Mutating a nanobody against S-adenosylmethionine decarboxylase

The target is S-adenosylmethionine decarboxylase from Bacteroidota.

Target sequence: MVANLAVTDLSKLTGFESFKNFIDMLVDQHNLCKVGEVYHDFQNGGYTGVVCLTESHLSIHTWPENQYLTFDVFLSNHLKDNRPVTRLLYQRVKEYFKATVLFEQIIDR

Starting nanobody, numbered sequentially rather than by an antibody scheme: EVQLVESGGGLVQAGGSLRLSCVASGIEIIDDAMAWYRQPPGNERDWVATIFGEELTYADSVKGRFTVSRDNAKNTLYLQMNSLEPEDTATYYCWDVYDNIWGQGTLVTVSS

Nothing here rests on measurement: every structure and every effect on binding is a prediction.

What happens when A33Y puts a large ring in the binder's CDR1? Predicted affinity falls sharply. The original alanine rests its methyl group against target F22, whereas the tyrosine variant cannot be placed reliably on the target. The ring may need more room than this particular arrangement of the two proteins allows.

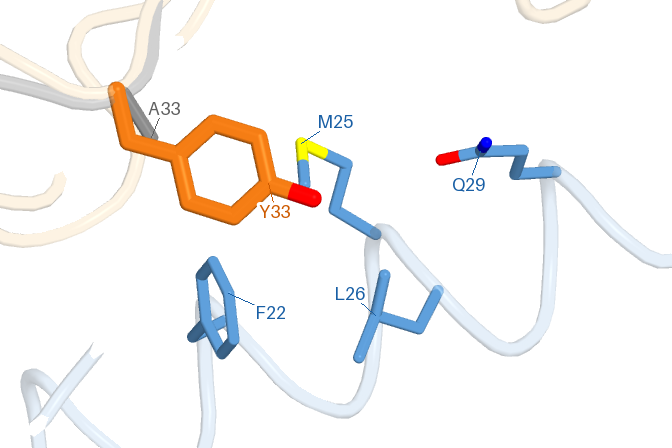
A33Y laid onto the earlier pose near target F22, M25, L26 and Q29, with the old side chain gray, the new one orange and target residues blue. In every panel, a dashed line is a polar contact in that particular model; some don't hold up in repeat predictions, and the text doesn't count them.

How does D31S/F52L/V97L/Y98R compare with the starting design? It is strongly disfavored by the calculation, with no dependable pose. Binder D31 has no lasting contact, but F52, V97 and Y98 all lean on target F22. Changing them together plausibly disrupts the nonpolar cover over that ring, though no single mutation can be blamed.

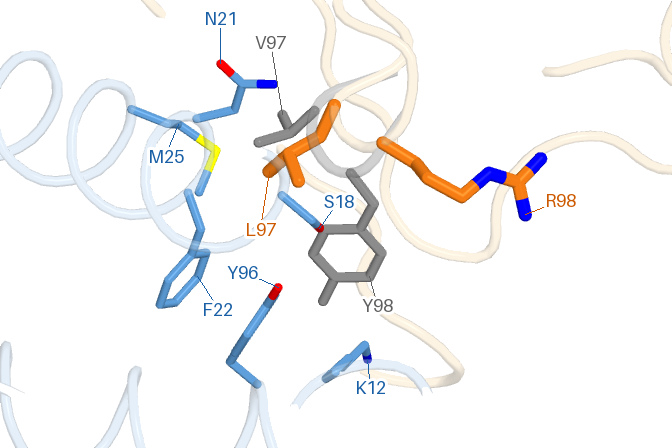
V97L and Y98R beside target K12, S18, N21, F22, M25 and Y96.

What about F52L/Y98D? This variant is much less likely to bind, by the model, and its position is uncertain. Binder F52 originally lies against target F22, R92 and E95, and binder Y98 against target K12, F22 and Y96. Both rings are removed, and a charged aspartate may be costly to bury among aromatic neighbors.

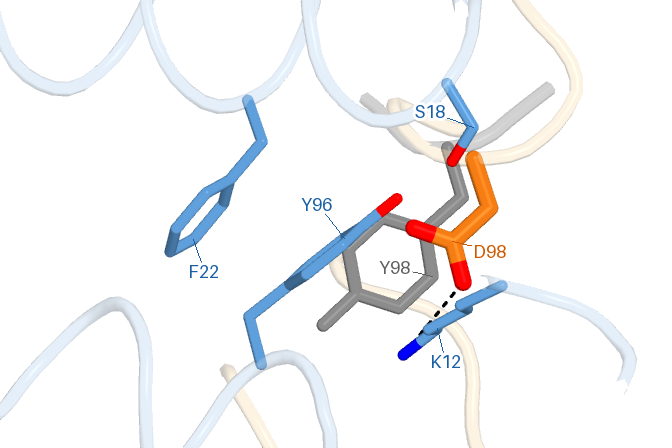
Y98D beside target K12, S18, F22 and Y96.

Does D31N/F52A help or hurt? It is predicted to weaken binding greatly, and no clear complex emerges. Since binder D31 makes no steady contact, suspicion falls on alanine 52, probably too short to reach target F22, R92 and E95 as phenylalanine does. The paired change leaves that unproven.

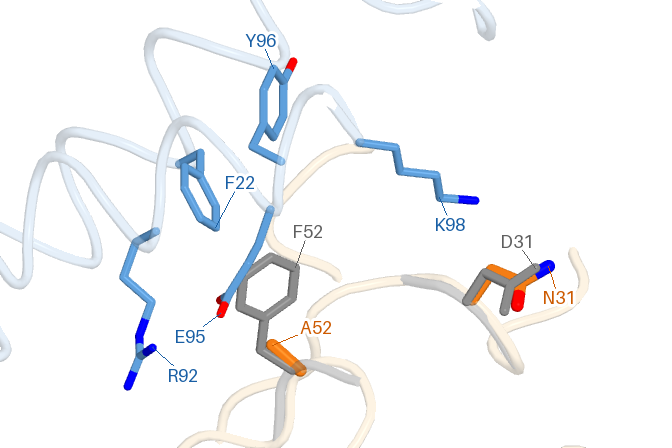
F52A and D31N laid onto the earlier pose, with target F22, R92, E95, Y96 and K98.

And F52I alone? Predicted affinity rises, and this variant becomes the template, the best design so far, on which further mutations are made. Isoleucine only grazes target F22 and M25, giving up the ring's packing against F22, R92 and E95. Binder A33 and V97 also lose their contact with target F22. These losses do not explain the gain.

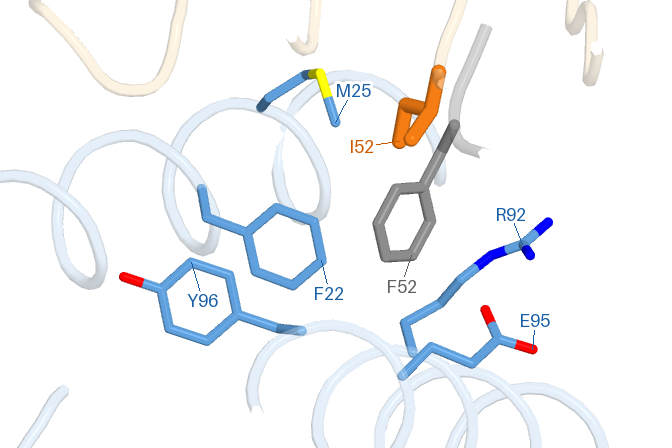
F52I beside target F22, M25, R92, E95 and Y96.

What does I52Y do to this template? The calculation disfavors it, so isoleucine stays. Tyrosine brushes target R92 and E95 in place of F22 and M25. Elsewhere, binder V97 regains target F22, Y98 gains a backbone hydrogen bond to target K12, and N100 meets target S18. The acidic binder E55 also ceases to sit near the acidic target E95. Against this, binder Y37 loses its packing on target D28, and V97 its backbone hydrogen bond to target N21. Those losses may outweigh the gains, but the contacts give a mixed picture.

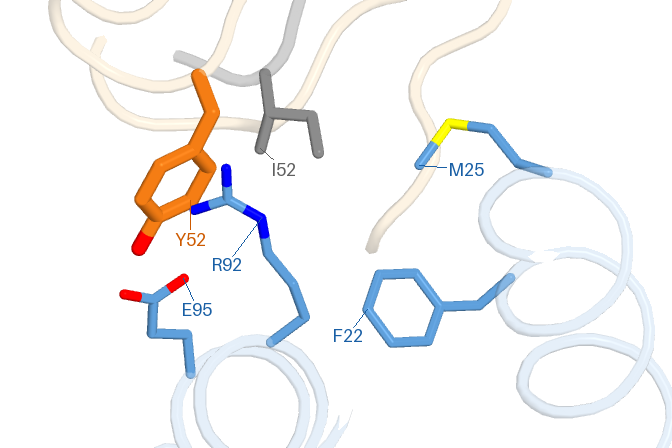
I52Y beside target F22, M25, R92 and E95.

Where does E55Q/T57V/Y98L/N100T lead? Predicted affinity drops steeply, leaving no trustworthy pose. In the template, binder E55 forms a salt bridge with target R92, which neutral glutamine cannot keep. The variant also replaces the ring lying against target K12, F22 and Y96, and alters the side chains that skim target Q29 and rest on target N21. Any of these could contribute.

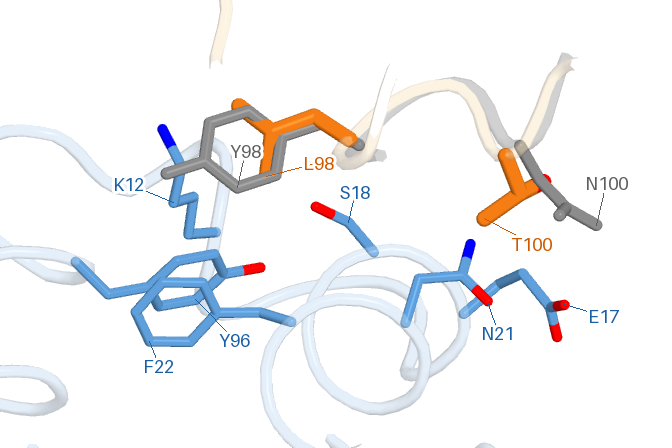
Y98L and N100T laid onto the earlier pose, with target K12, S18, N21, F22 and Y96.

How does A33Y fare with isoleucine at binder position 52? It is again strongly disfavored by the calculation. Alanine 33 now has no steady contact to lose, yet the tyrosine variant finds no settled position. That suggests the difficulty lies in accommodating the ring in these surroundings.

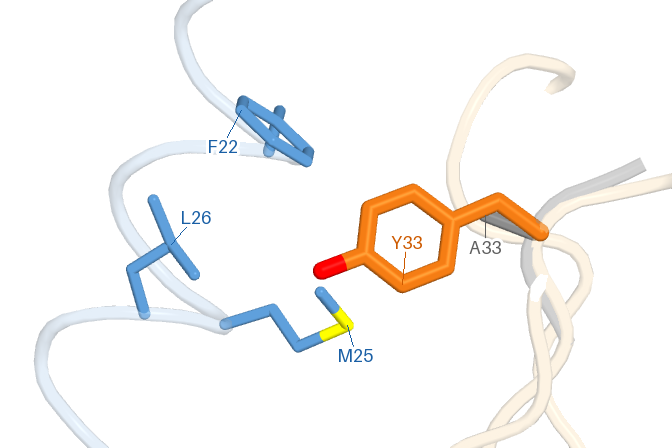
A33Y laid onto the earlier pose, with target F22, M25 and L26.

What follows from T57Y/Y98F? The model makes binding much less likely and offers no reliable complex. A small threonine lightly touching target Q29 and R92 becomes a bulky ring, while the tyrosine against target K12, F22 and Y96 loses its hydroxyl. This variant alone cannot separate the two effects.

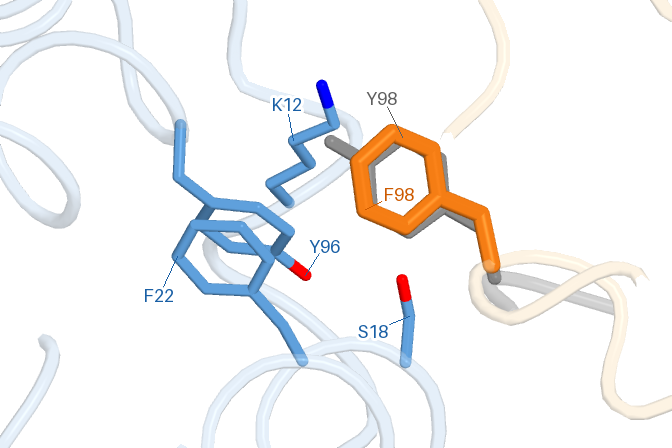
Y98F beside target K12, S18, F22 and Y96.

How does the interface take Y98W/N100H? Binding is predicted to weaken markedly, with the pose left unresolved. Both CDR3 side chains grow, where Y98 had fitted against target K12, F22 and Y96, and N100 against target N21. Crowding is a possible cause.

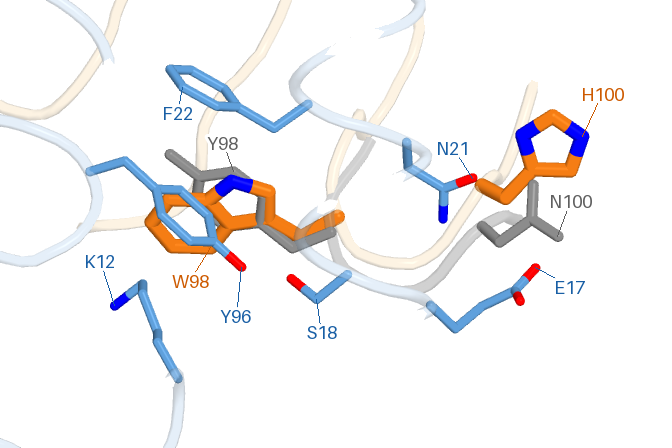
Y98W and N100H beside target K12, E17, S18, N21, F22 and Y96.

What if the pair is Y98R/N100H? This too is heavily disfavored by the calculation, and the binder cannot be located with confidence. Arginine would bring a positive charge toward target K12 and remove the ring beside target F22 and Y96. The histidine, replacing the asparagine on target N21, is shared with the previous variant and could equally be responsible.

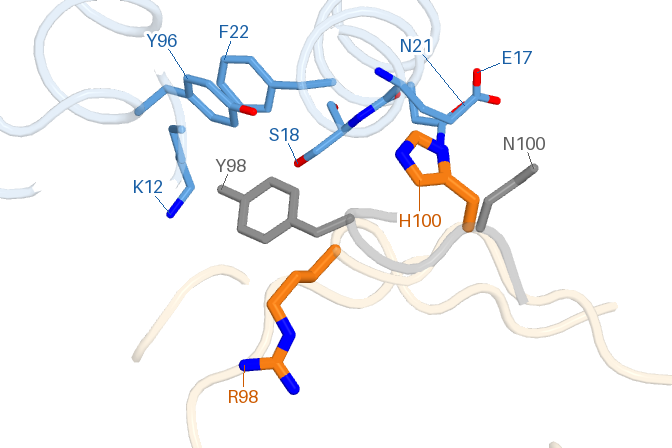
Y98R and N100H laid onto the earlier pose, with target K12, S18, N21, F22 and Y96.

What should we expect of T50D/I52V/Y98L/N100Q? Predicted affinity falls far below the template's, and no definite pose remains. Binder T50 sits against the nonpolar target M25, probably a poor neighbor for aspartate. The side chains at 52 and 98 near target F22 also shrink, and the one on target N21 lengthens, so the cause stays open.

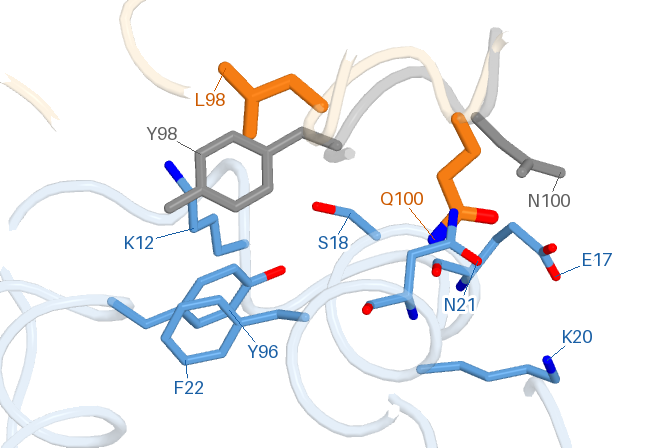
Y98L and N100Q laid onto the earlier pose, with target K12, S18, N21, F22 and Y96.

What does T57Y do on its own? It is predicted to weaken binding severely. Threonine's faint contact with target Q29 and R92 gives way to an uncertain complex, perhaps because the template's pose cannot house the ring. This mutation could therefore account for the T57Y/Y98F result without any harm from phenylalanine.

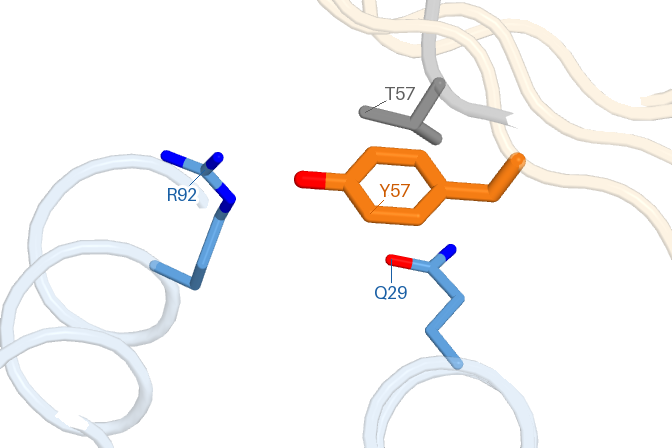
T57Y beside target Q29 and R92.

How about E28T/I52Y/E55D/Y98F? By the model, it is far less likely to bind, and it has no credible placement. Binder E28 makes no steady contact, and I52Y alone was already disfavored. The shorter aspartate may strain the salt bridge to target R92, while the effect of removing the hydroxyl near target K12, F22 and Y96 remains entangled with the rest.

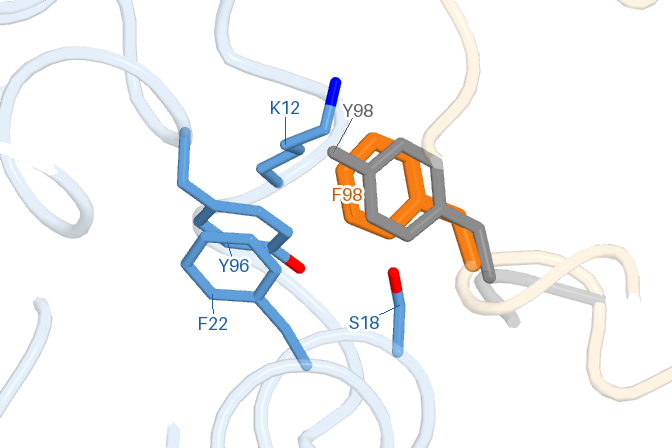
Y98F with target K12, S18, F22 and Y96 around it.

What comes of combining A33Y/I52Y/T57Y/Y98F? The calculation favors it, and all four mutations enter the template. The binder shifts on the target. Y33, where alanine had no steady partner, now packs against target F22, M25, L26, Q29 and R92 and hydrogen-bonds to Q29. Y52 trades isoleucine's glancing contacts for packing on target R92 and E95 and a hydrogen bond to E95. Y57 lies against target Q29 and H30, where threonine only skimmed Q29 and R92. F98 keeps target F22 and Y96, adds E95, and meets K12 through a backbone hydrogen bond.

The shift reaches other binder residues. T50 leaves target M25 to pack against and hydrogen-bond with Q29, V97 recovers target F22, and Y37 lets go of target D28. Tyrosine suits this mixed helical surface because its ring can cover nonpolar atoms while its hydroxyl bonds to polar ones. Yet each of these tyrosines was disfavored alone. The likely reading is that the mutations together support a pose that no one of the tyrosines can establish, so the credit belongs to the set.

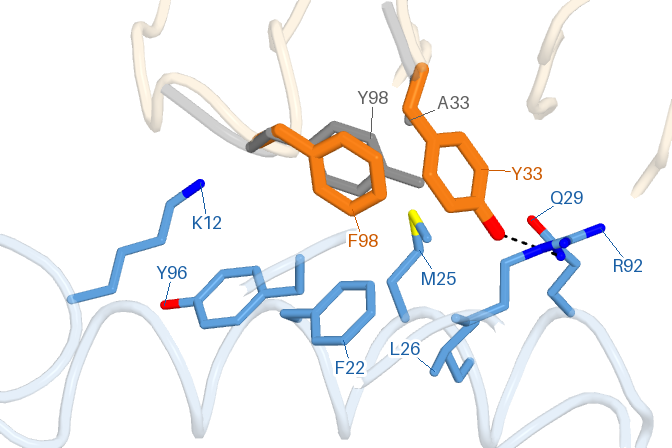
Y98F and A33Y, with the old binder laid onto the new pose, beside target K12, F22, M25, L26, Q29, R92 and Y96.

What does D32S/N100D do from here? It is predicted to strengthen binding, and both mutations are kept. Binder N100 only brushed target S18, whereas D100 packs against it and forms a hydrogen bond, in keeping with a carboxylate's strength as an acceptor. Binder position 32 has no steady contact before or after. The new bond is thus the visible explanation, though an indirect effect of D32S cannot be excluded.

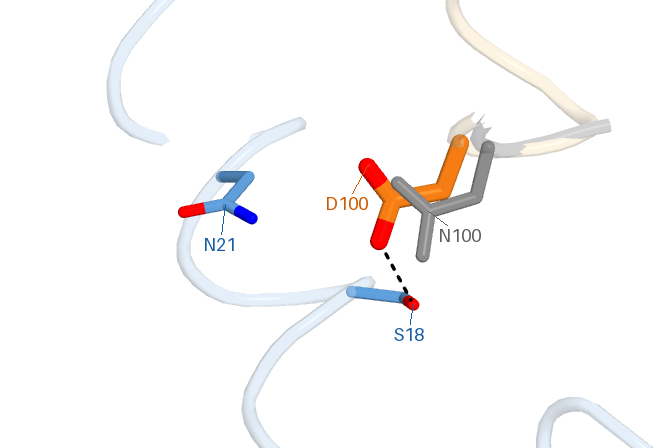
N100D beside target S18 and N21.

This variant is the best overall. It carries D32S/A33Y/F52Y/T57Y/Y98F/N100D relative to the start, is strongly favored over it by the calculation, and has a confidently predicted interface.

Final sequence: EVQLVESGGGLVQAGGSLRLSCVASGIEIIDSYMAWYRQPPGNERDWVATIYGEELYYADSVKGRFTVSRDNAKNTLYLQMNSLEPEDTATYYCWDVFDDIWGQGTLVTVSS

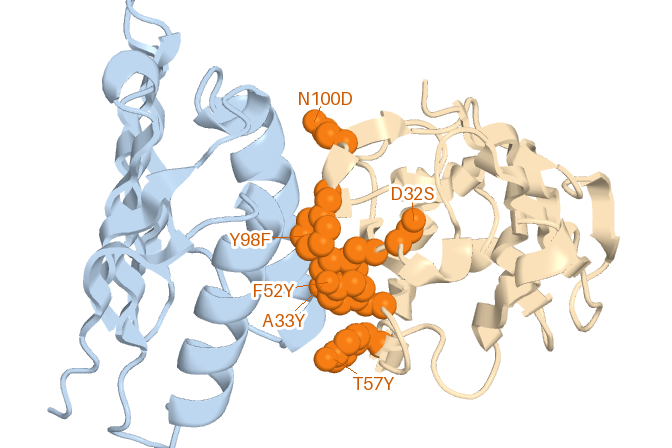
The whole final complex, with the target pale blue, the binder pale orange and the side chains that differ from the start as orange spheres.

So what does this target want from a binder? The predictions favor nonpolar cover over target F22 and M25, supplied by binder Y33, Y37, W95, V97 and F98, with F98 also reaching target E95 and Y96. They favor tyrosines at binder positions 33, 52 and 57, introduced together with F98, to engage target Q29, H30, R92 and E95, while framework W47 rests on target D28 and Q29. Polar partners complete the modelled site: threonine at 50 for target Q29, glutamate at 55 for target R92, and aspartate at 100 for target S18.

The predictions argue against adding those tyrosines singly. Every variant that put something other than tyrosine or phenylalanine at binder position 98, replaced E55 or charged position 50 was also strongly disfavored, although each carried other mutations. Above all, they favor judging a side chain together with its neighbors, since a ring disfavored alone can become central once the pose shifts.